Client: The target is a DUF6527 family protein from Burkholderiaceae: MRWPAWILSLLEKLLPARKLEVVEGETLPEKLPRRNLVLLQDSGENWSVGMRCPCGCGQPIELALIPEARPKWRLHVEHSRAPTLSPSIWRKEGCRSHFFLRHGRVEWVRPTDAQR

The starting nanobody, numbered sequentially like the target, is: EVQLVESGGGLVQAGGSLRLSCAASGFTFSEAEMDWYRQAPGKQRVVVASIDKDGDPDYSNSVKGRFTISRDNAKNTVYLQMNSLKPEDTAVYYCAATDYDVSRFPSKTYWGQGTQVTVSS

Here is the predicted structure of the unmutated complex.
Amino acid sequence: MRWPAWILSLLEKLLPARKLEVVEGETLPEKLPRRNLVLLQDSGENWSVGMRCPCGCGQPIELALIPEARPKWRLHVEHSRAPTLSPSIWRKEGCRSHFFLRHGRVEWVRPTDAQR
Amino acid sequence: EVQLVESGGGLVQAGGSLRLSCAASGFTFSEAEMDWYRQAPGKQRVVVASIDKDGDPDYSNSVKGRFTISRDNAKNTVYLQMNSLKPEDTAVYYCAATDYDVSRFPSKTYWGQGTQVTVSS
Repeated sequence: MRWPAWILSLLEKLLPARKLEVVEGETLPEKLPRRNLVLLQDSGENWSVGMRCPCGCGQPIELALIPEARPKWRLHVEHSRAPTLSPSIWRKEGCRSHFFLRHGRVEWVRPTDAQR
Repeated sequence: EVQLVESGGGLVQAGGSLRLSCAASGFTFSEAEMDWYRQAPGKQRVVVASIDKDGDPDYSNSVKGRFTISRDNAKNTVYLQMNSLKPEDTAVYYCAATDYDVSRFPSKTYWGQGTQVTVSS
């Protein structure tokens, strides 16, 4: 179940920025943190990043970082350990969340279905 | 309905060049990752070049420095400029589009029909 937009906006204002937690291994953990992202590394190479959907539905999101995967996301982590992912993250089914992750904070994309 | 139509393939001598085009319709082109794959006879289909929705390219090691991917969002077209072609580049080249939908893993990928590139020695 996803939360209303005003609650999601409030949570981004009140809660601290998400941080990136690095895990060495072959697969992401079965239990992802509630807010932080997990970076899966293998032999010093970034494989994927995982997070729980920020809408409150609890569904996991896994984003590929390796060159062979499709589609591929880019991960940037600044001194604050707050991650930025590009491009935007979009679930077109289920909760239908669409957002940017910038400096550890979710920036929600307004639905544009009225423009279609 | 999603359509991807490749063109520009053909027969070329080693050291030559070809430019492939892929015209796209039926989806929001500017919001998709566009890729070129190739499949040589008896081999698996593999990605050779990719370009994200921001225009940032990525290449396999086998084609770096020789191939250039680009996109024209106004024409809904992705291109592959292939220079310094080698016989080992001989393959069917496929245009593919993958939206940035994370609802399911793996993401939905749409494919073109493929275009033959043959490089003779």

Consultant: All structures and binding effects here are computed predictions, untested by experiment.

Client: What does mutating the binder's Ser107 to Gly do? This CDR3 serine only grazes target Arg70 and Pro71.

Consultant: The variant ranks better and becomes the template. Glycine stays just as peripheral, while binder Asp52 gains contact with target Pro87. Extra flexibility may help the loop settle.

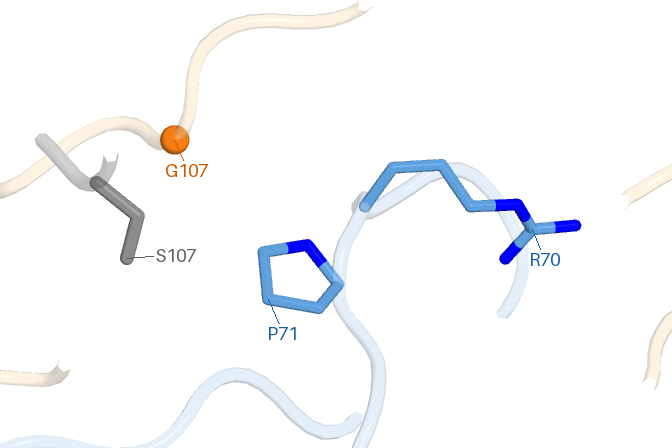
Ser107 to Gly near target Arg70 and Pro71, with the old side chain gray, the new orange and target residues blue. Throughout, dashed lines are the polar contacts of just the one model drawn; some don't hold up in repeat predictions, and the text doesn't count them.

Client: And Glu31 to Ile, in CDR1? The glutamate rests against target Trp90.

Consultant: It ranks worse, so glutamate stays. Isoleucine still meets Trp90, but binder Asp99 loses its salt bridge to target Lys92, which may outweigh contacts gained elsewhere.

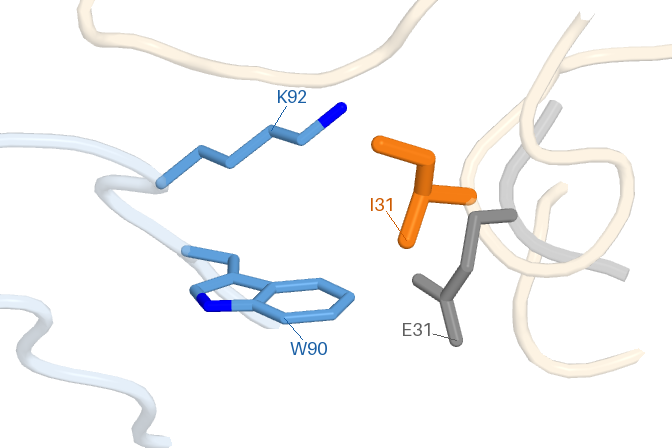
Glu31 to Ile near target Trp90 and Lys92.

Client: What about Asp99 to Ser with Ser103 to Ala? In CDR3, Asp99 pairs with target Lys92, and Ser103 hydrogen-bonds to the target backbone at Lys92 and Glu93.

Consultant: The pair ranks far worse and is dropped. No reliable pose emerges. Losing those polar links could be responsible, but the two effects cannot be separated.

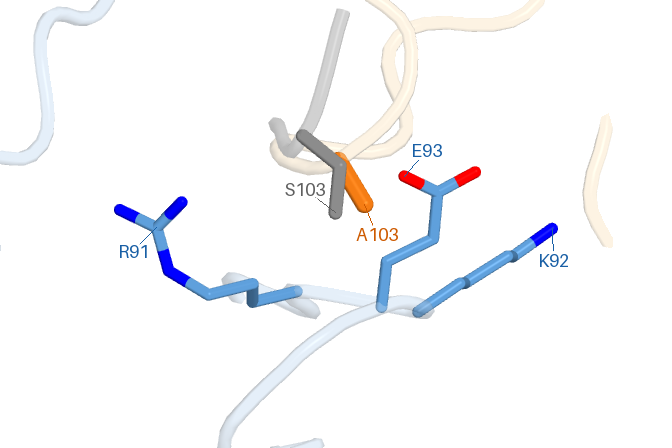
Ser103 to Ala, overlaid on the earlier pose, near target Arg91, Lys92 and Glu93.

Client: CDR3's Thr98 lies against target Arg70 and Pro71. How does Thr98 to Ile fare?

Consultant: It ranks far worse, with no dependable placement on the target. Perhaps the site cannot accommodate a larger, wholly nonpolar side chain.

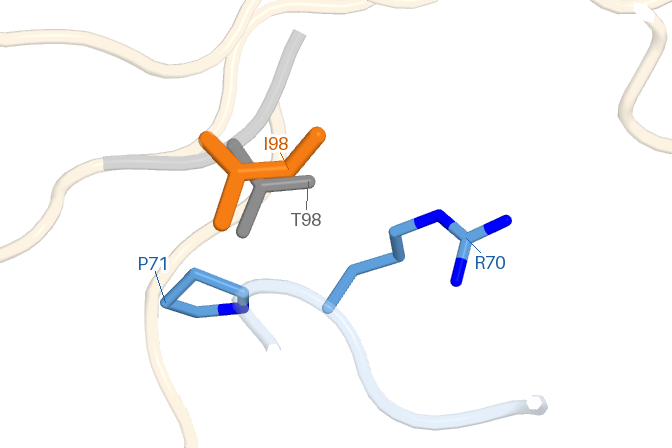
Thr98 to Ile near target Arg70 and Pro71.

Client: And Asp54 to Glu with Phe105 to Leu? CDR2's Asp54 skims target Pro87, Ser88 and Phe100, while CDR3's Phe105 has no consistent partner.

Consultant: This variant ranks better, and both mutations enter the template. Glu54 lies against target Pro87 and Phe100, and Leu105 against target Pro71 and Trp73, although binder Ser103 loses its hydrogen bonds. Glutamate's reach and leucine's shape may improve packing, but neither earns the credit alone.

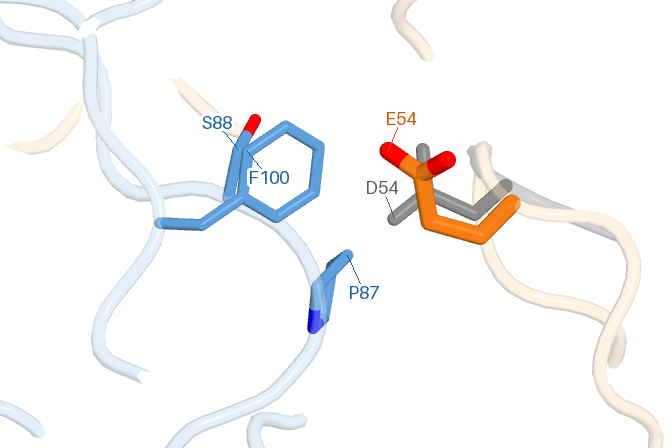
Asp54 to Glu near target Pro87, Ser88 and Phe100.

Client: What of Glu33 to Gln in CDR1? The glutamate forms a salt bridge with target Arg70, touches Pro71 and hydrogen-bonds to Lys72's backbone.

Consultant: It ranks better and is carried forward. Glutamine keeps only the backbone bond, while binder Asp35 packs against target Arg70 and binder Ser50 hydrogen-bonds to it. With Asp35 already pairing with that arginine, a second negative charge may be unnecessary.

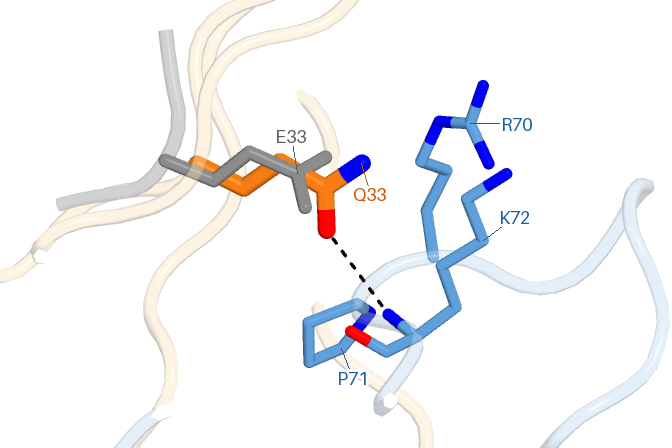
Glu33 to Gln near target Arg70, Pro71 and Lys72.

Client: How does Glu31 to Ile do on this template, where the glutamate still touches target Trp90?

Consultant: It ranks about the same and is not adopted. Isoleucine contacts target Trp90 and Lys92, possibly offsetting the renewed loss of binder Asp99's salt bridge. A mutation's effect can depend on its background.

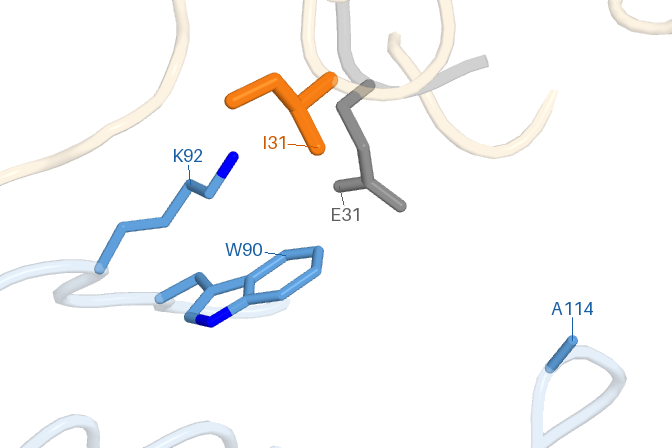
Glu31 to Ile near target Trp90, Lys92 and Ala114.

Client: And Asp56 to Leu? This CDR2 residue hydrogen-bonds through its backbone to target Arg74.

Consultant: The ranking hardly moves, so the template stands. Leucine lies along Arg74, apparently an even trade of a hydrogen bond for packing.

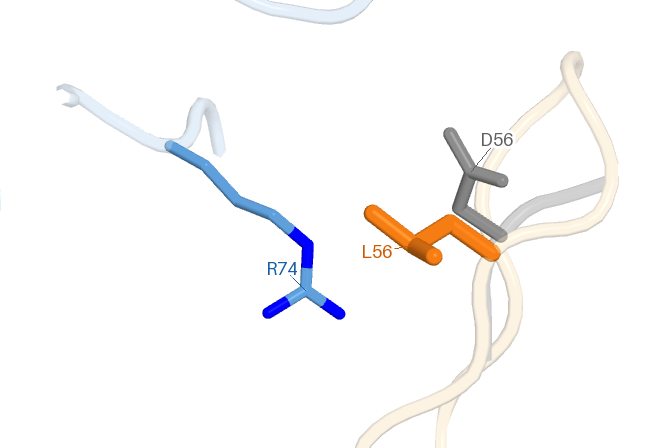
Asp56 to Leu near target Arg74.

Client: CDR3's Asp101 touches target Lys92 and hydrogen-bonds to its backbone. What happens with Asp101 to Val?

Consultant: That ranks far worse and yields no trustworthy pose. Valine's side chain cannot hydrogen-bond, so the loop may lose an anchor.

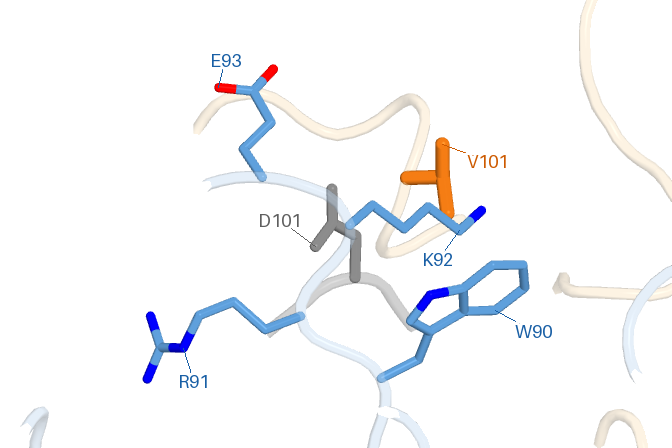
Asp101 to Val, overlaid on the earlier pose, near target Trp90 through Glu93.

Client: What about Tyr100 to Leu? This CDR3 ring sits against target Pro71, Trp73 and Pro87.

Consultant: Leucine ranks far worse. Of the three it reaches only Pro71, and binder Gln33 loses its bond to target Lys72. The broad ring probably spans a patch that leucine cannot cover.

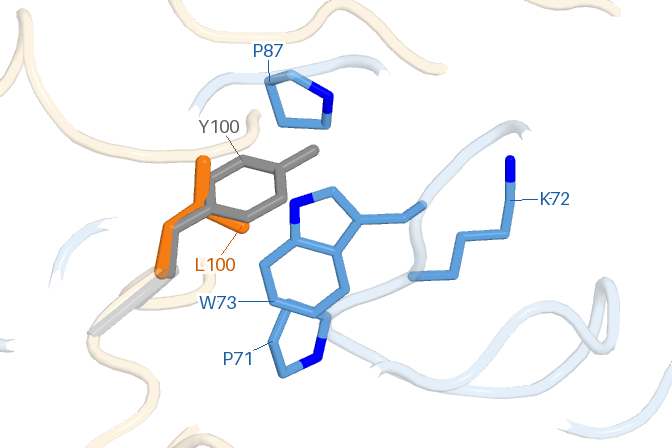
Tyr100 to Leu near target Pro71, Trp73 and Pro87.

Client: And Asp52 to Tyr with Leu105 to Ile? CDR2's Asp52 pairs with target Arg74 and touches Pro87, while Leu105 meets target Pro71 and Trp73.

Consultant: Together they rank far worse. Tyrosine touches both of aspartate's partners but forms no salt bridge, and isoleucine leaves its patch, merely brushing target Glu62. Either loss could explain the drop.

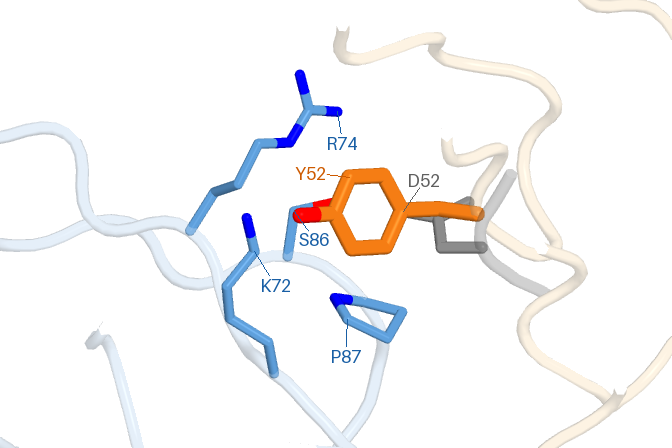
Asp52 to Tyr near target Arg74 and Pro87.

Client: CDR2's Lys53 lies against target Pro87 and Ser88, hydrogen-bonding to the serine. How does Lys53 to Leu compare?

Consultant: It ranks roughly level, and lysine stays. Leucine retains only Pro87, but salt bridges from binder Glu31 to target Lys92 and binder Asp56 to target Arg74 may compensate.

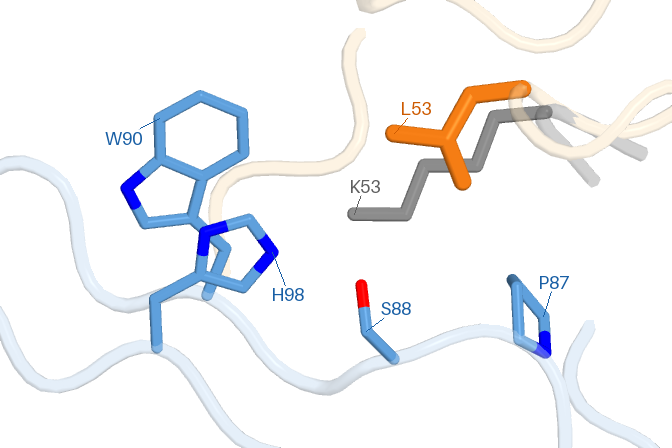
Lys53 to Leu near target Pro87 and Ser88.

Client: And Ser103 to Ile? The serine now only skirts target Arg91, Lys92 and Glu93.

Consultant: The variant ranks far worse. Isoleucine adds packing against Arg91 and Glu93, so the contacts do not explain the result.

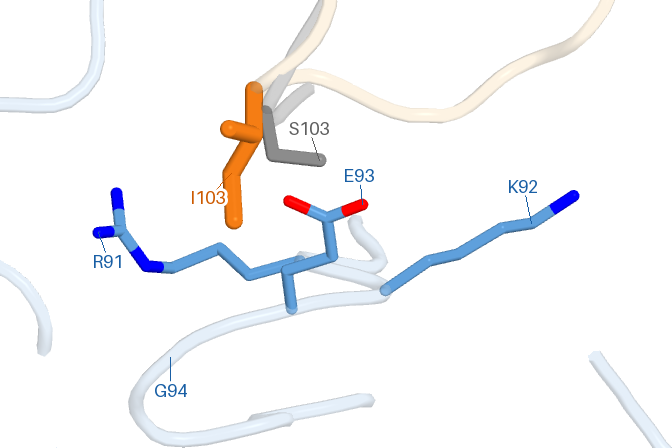
Ser103 to Ile near target Arg91 through Gly94.

Client: What does Tyr100 to Trp do, where tyrosine meets target Pro71, Trp73 and Pro87?

Consultant: It ranks far worse. Tryptophan keeps all three partners and adds target Lys72. Coverage alone cannot account for this, and the larger ring may fit awkwardly.

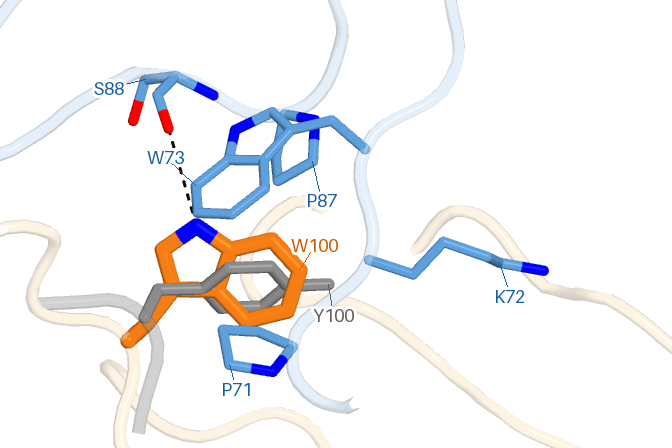
Tyr100 to Trp near target Pro71, Lys72, Trp73 and Pro87.

Client: Gln33 hydrogen-bonds to target Lys72's backbone. What about Gln33 to Ala?

Consultant: Alanine ranks worse. It makes no lasting target contact, suggesting that the bond is useful.

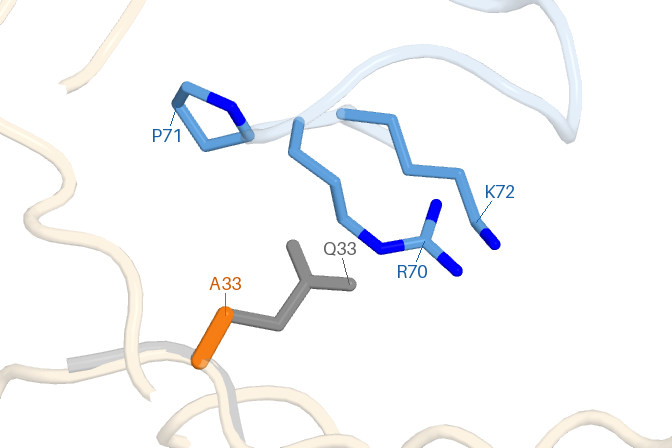
Gln33 to Ala near target Arg70, Pro71 and Lys72.

Client: And Lys53 to Tyr, at the contact with target Pro87 and Ser88?

Consultant: This one ranks far worse. Tyrosine still touches Pro87 and hydrogen-bonds to Ser88, so the contacts offer no clear cause. Since leucine is tolerated, the rigid ring may be the problem.

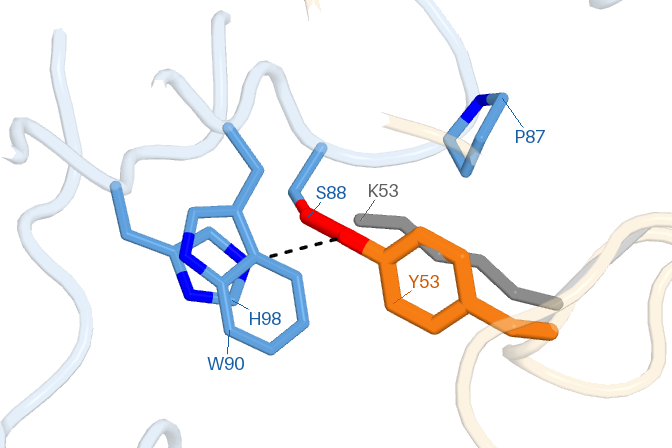
Lys53 to Tyr near target Pro87, Ser88, Trp90 and His98.

Client: How about Tyr100 to Val, again where the ring meets target Pro71, Trp73 and Pro87?

Consultant: Valine ranks far worse. It keeps Pro71 and Trp73 but misses Pro87, and binder Leu105 loses target Trp73. With smaller and larger replacements both faring poorly, tyrosine's particular shape seems to matter.

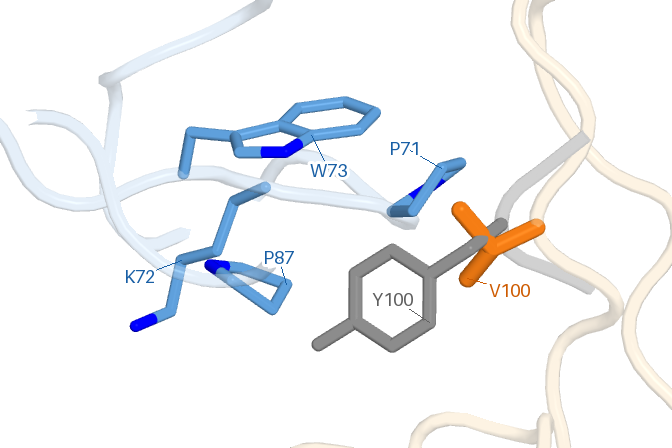
Tyr100 to Val near target Pro71, Trp73 and Pro87.

Client: What of Gln33 to Asn, given glutamine's bond to target Lys72's backbone?

Consultant: It ranks far worse. The shorter amide loses that bond and scarcely reaches target Arg70, while binder Leu105 loses target Trp73. That extra disturbance may be why it costs more than alanine.

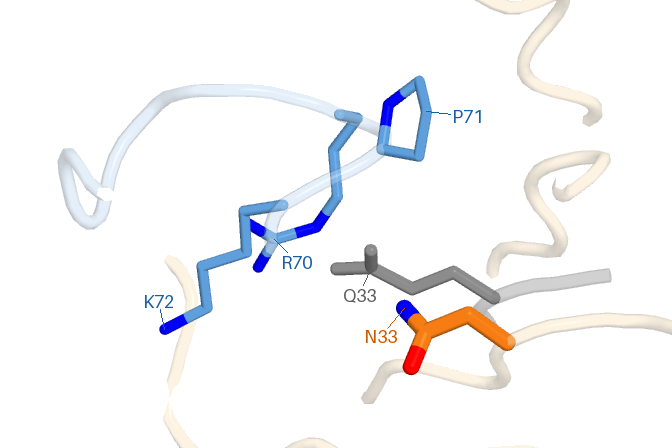
Gln33 to Asn near target Arg70, Pro71 and Lys72.

Client: And Asp99 to Val with Asp101 to Leu? These aspartates engage target Lys92's charge and backbone, respectively.

Consultant: The combination ranks far worse, and no credible pose results. Removing both polar links probably unmoors CDR3, though each mutation's share is unknown.

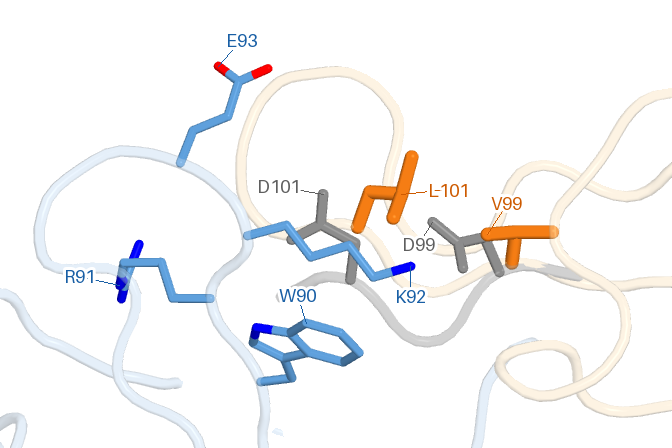
Asp99 to Val and Asp101 to Leu, overlaid on the earlier pose, near target Trp90 through Glu93.

Client: Which design is best overall?

Consultant: The template carrying Glu33 to Gln, Asp54 to Glu, Phe105 to Leu and Ser107 to Gly. It ranks far better than the start, with moderate confidence in its predicted interface: EVQLVESGGGLVQAGGSLRLSCAASGFTFSEAQMDWYRQAPGKQRVVVASIDKEGDPDYSNSVKGRFTISRDNAKNTVYLQMNSLKPEDTAVYYCAATDYDVSRLPGKTYWGQGTQVTVSS

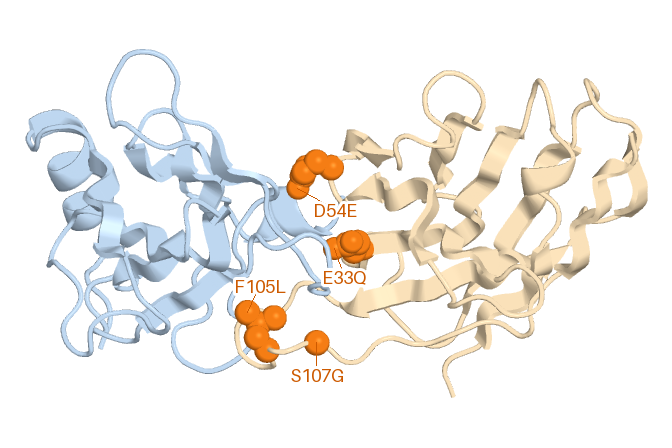
The final complex, with the target pale blue, the binder pale orange and mutated side chains as orange spheres.

Client: So what does this target want from a binder?

Consultant: The predictions favor closely fitted packing surrounded by polar anchors. Binder Tyr100 covers target Pro71, Trp73 and Pro87, supported by Thr98 and Leu105. Binder Val102, never varied, packs nearby and pairs backbones with target Trp90. Glutamine at binder position 33 reaches target Lys72's backbone, Glu54 reaches target Phe100, and glycine is preferred to serine at 107.

The target's positive charges are met by binder aspartates: Asp35 at Arg70, Asp58 at Lys72, Asp52 at Arg74 and Asp99 at Lys92, though none is mutated alone. Binder Asp101, holding target Lys92's backbone, looks especially worth keeping.

Binder positions 53 and 56 tolerate leucine, and 31 tolerates isoleucine in the final template, all without gain. The predictions disfavor replacing Tyr100, shortening Gln33, making the CDR3 aspartates hydrophobic, and placing isoleucine at 98 or 103 or tyrosine at 53. Added contacts alone do not ensure stronger predicted binding.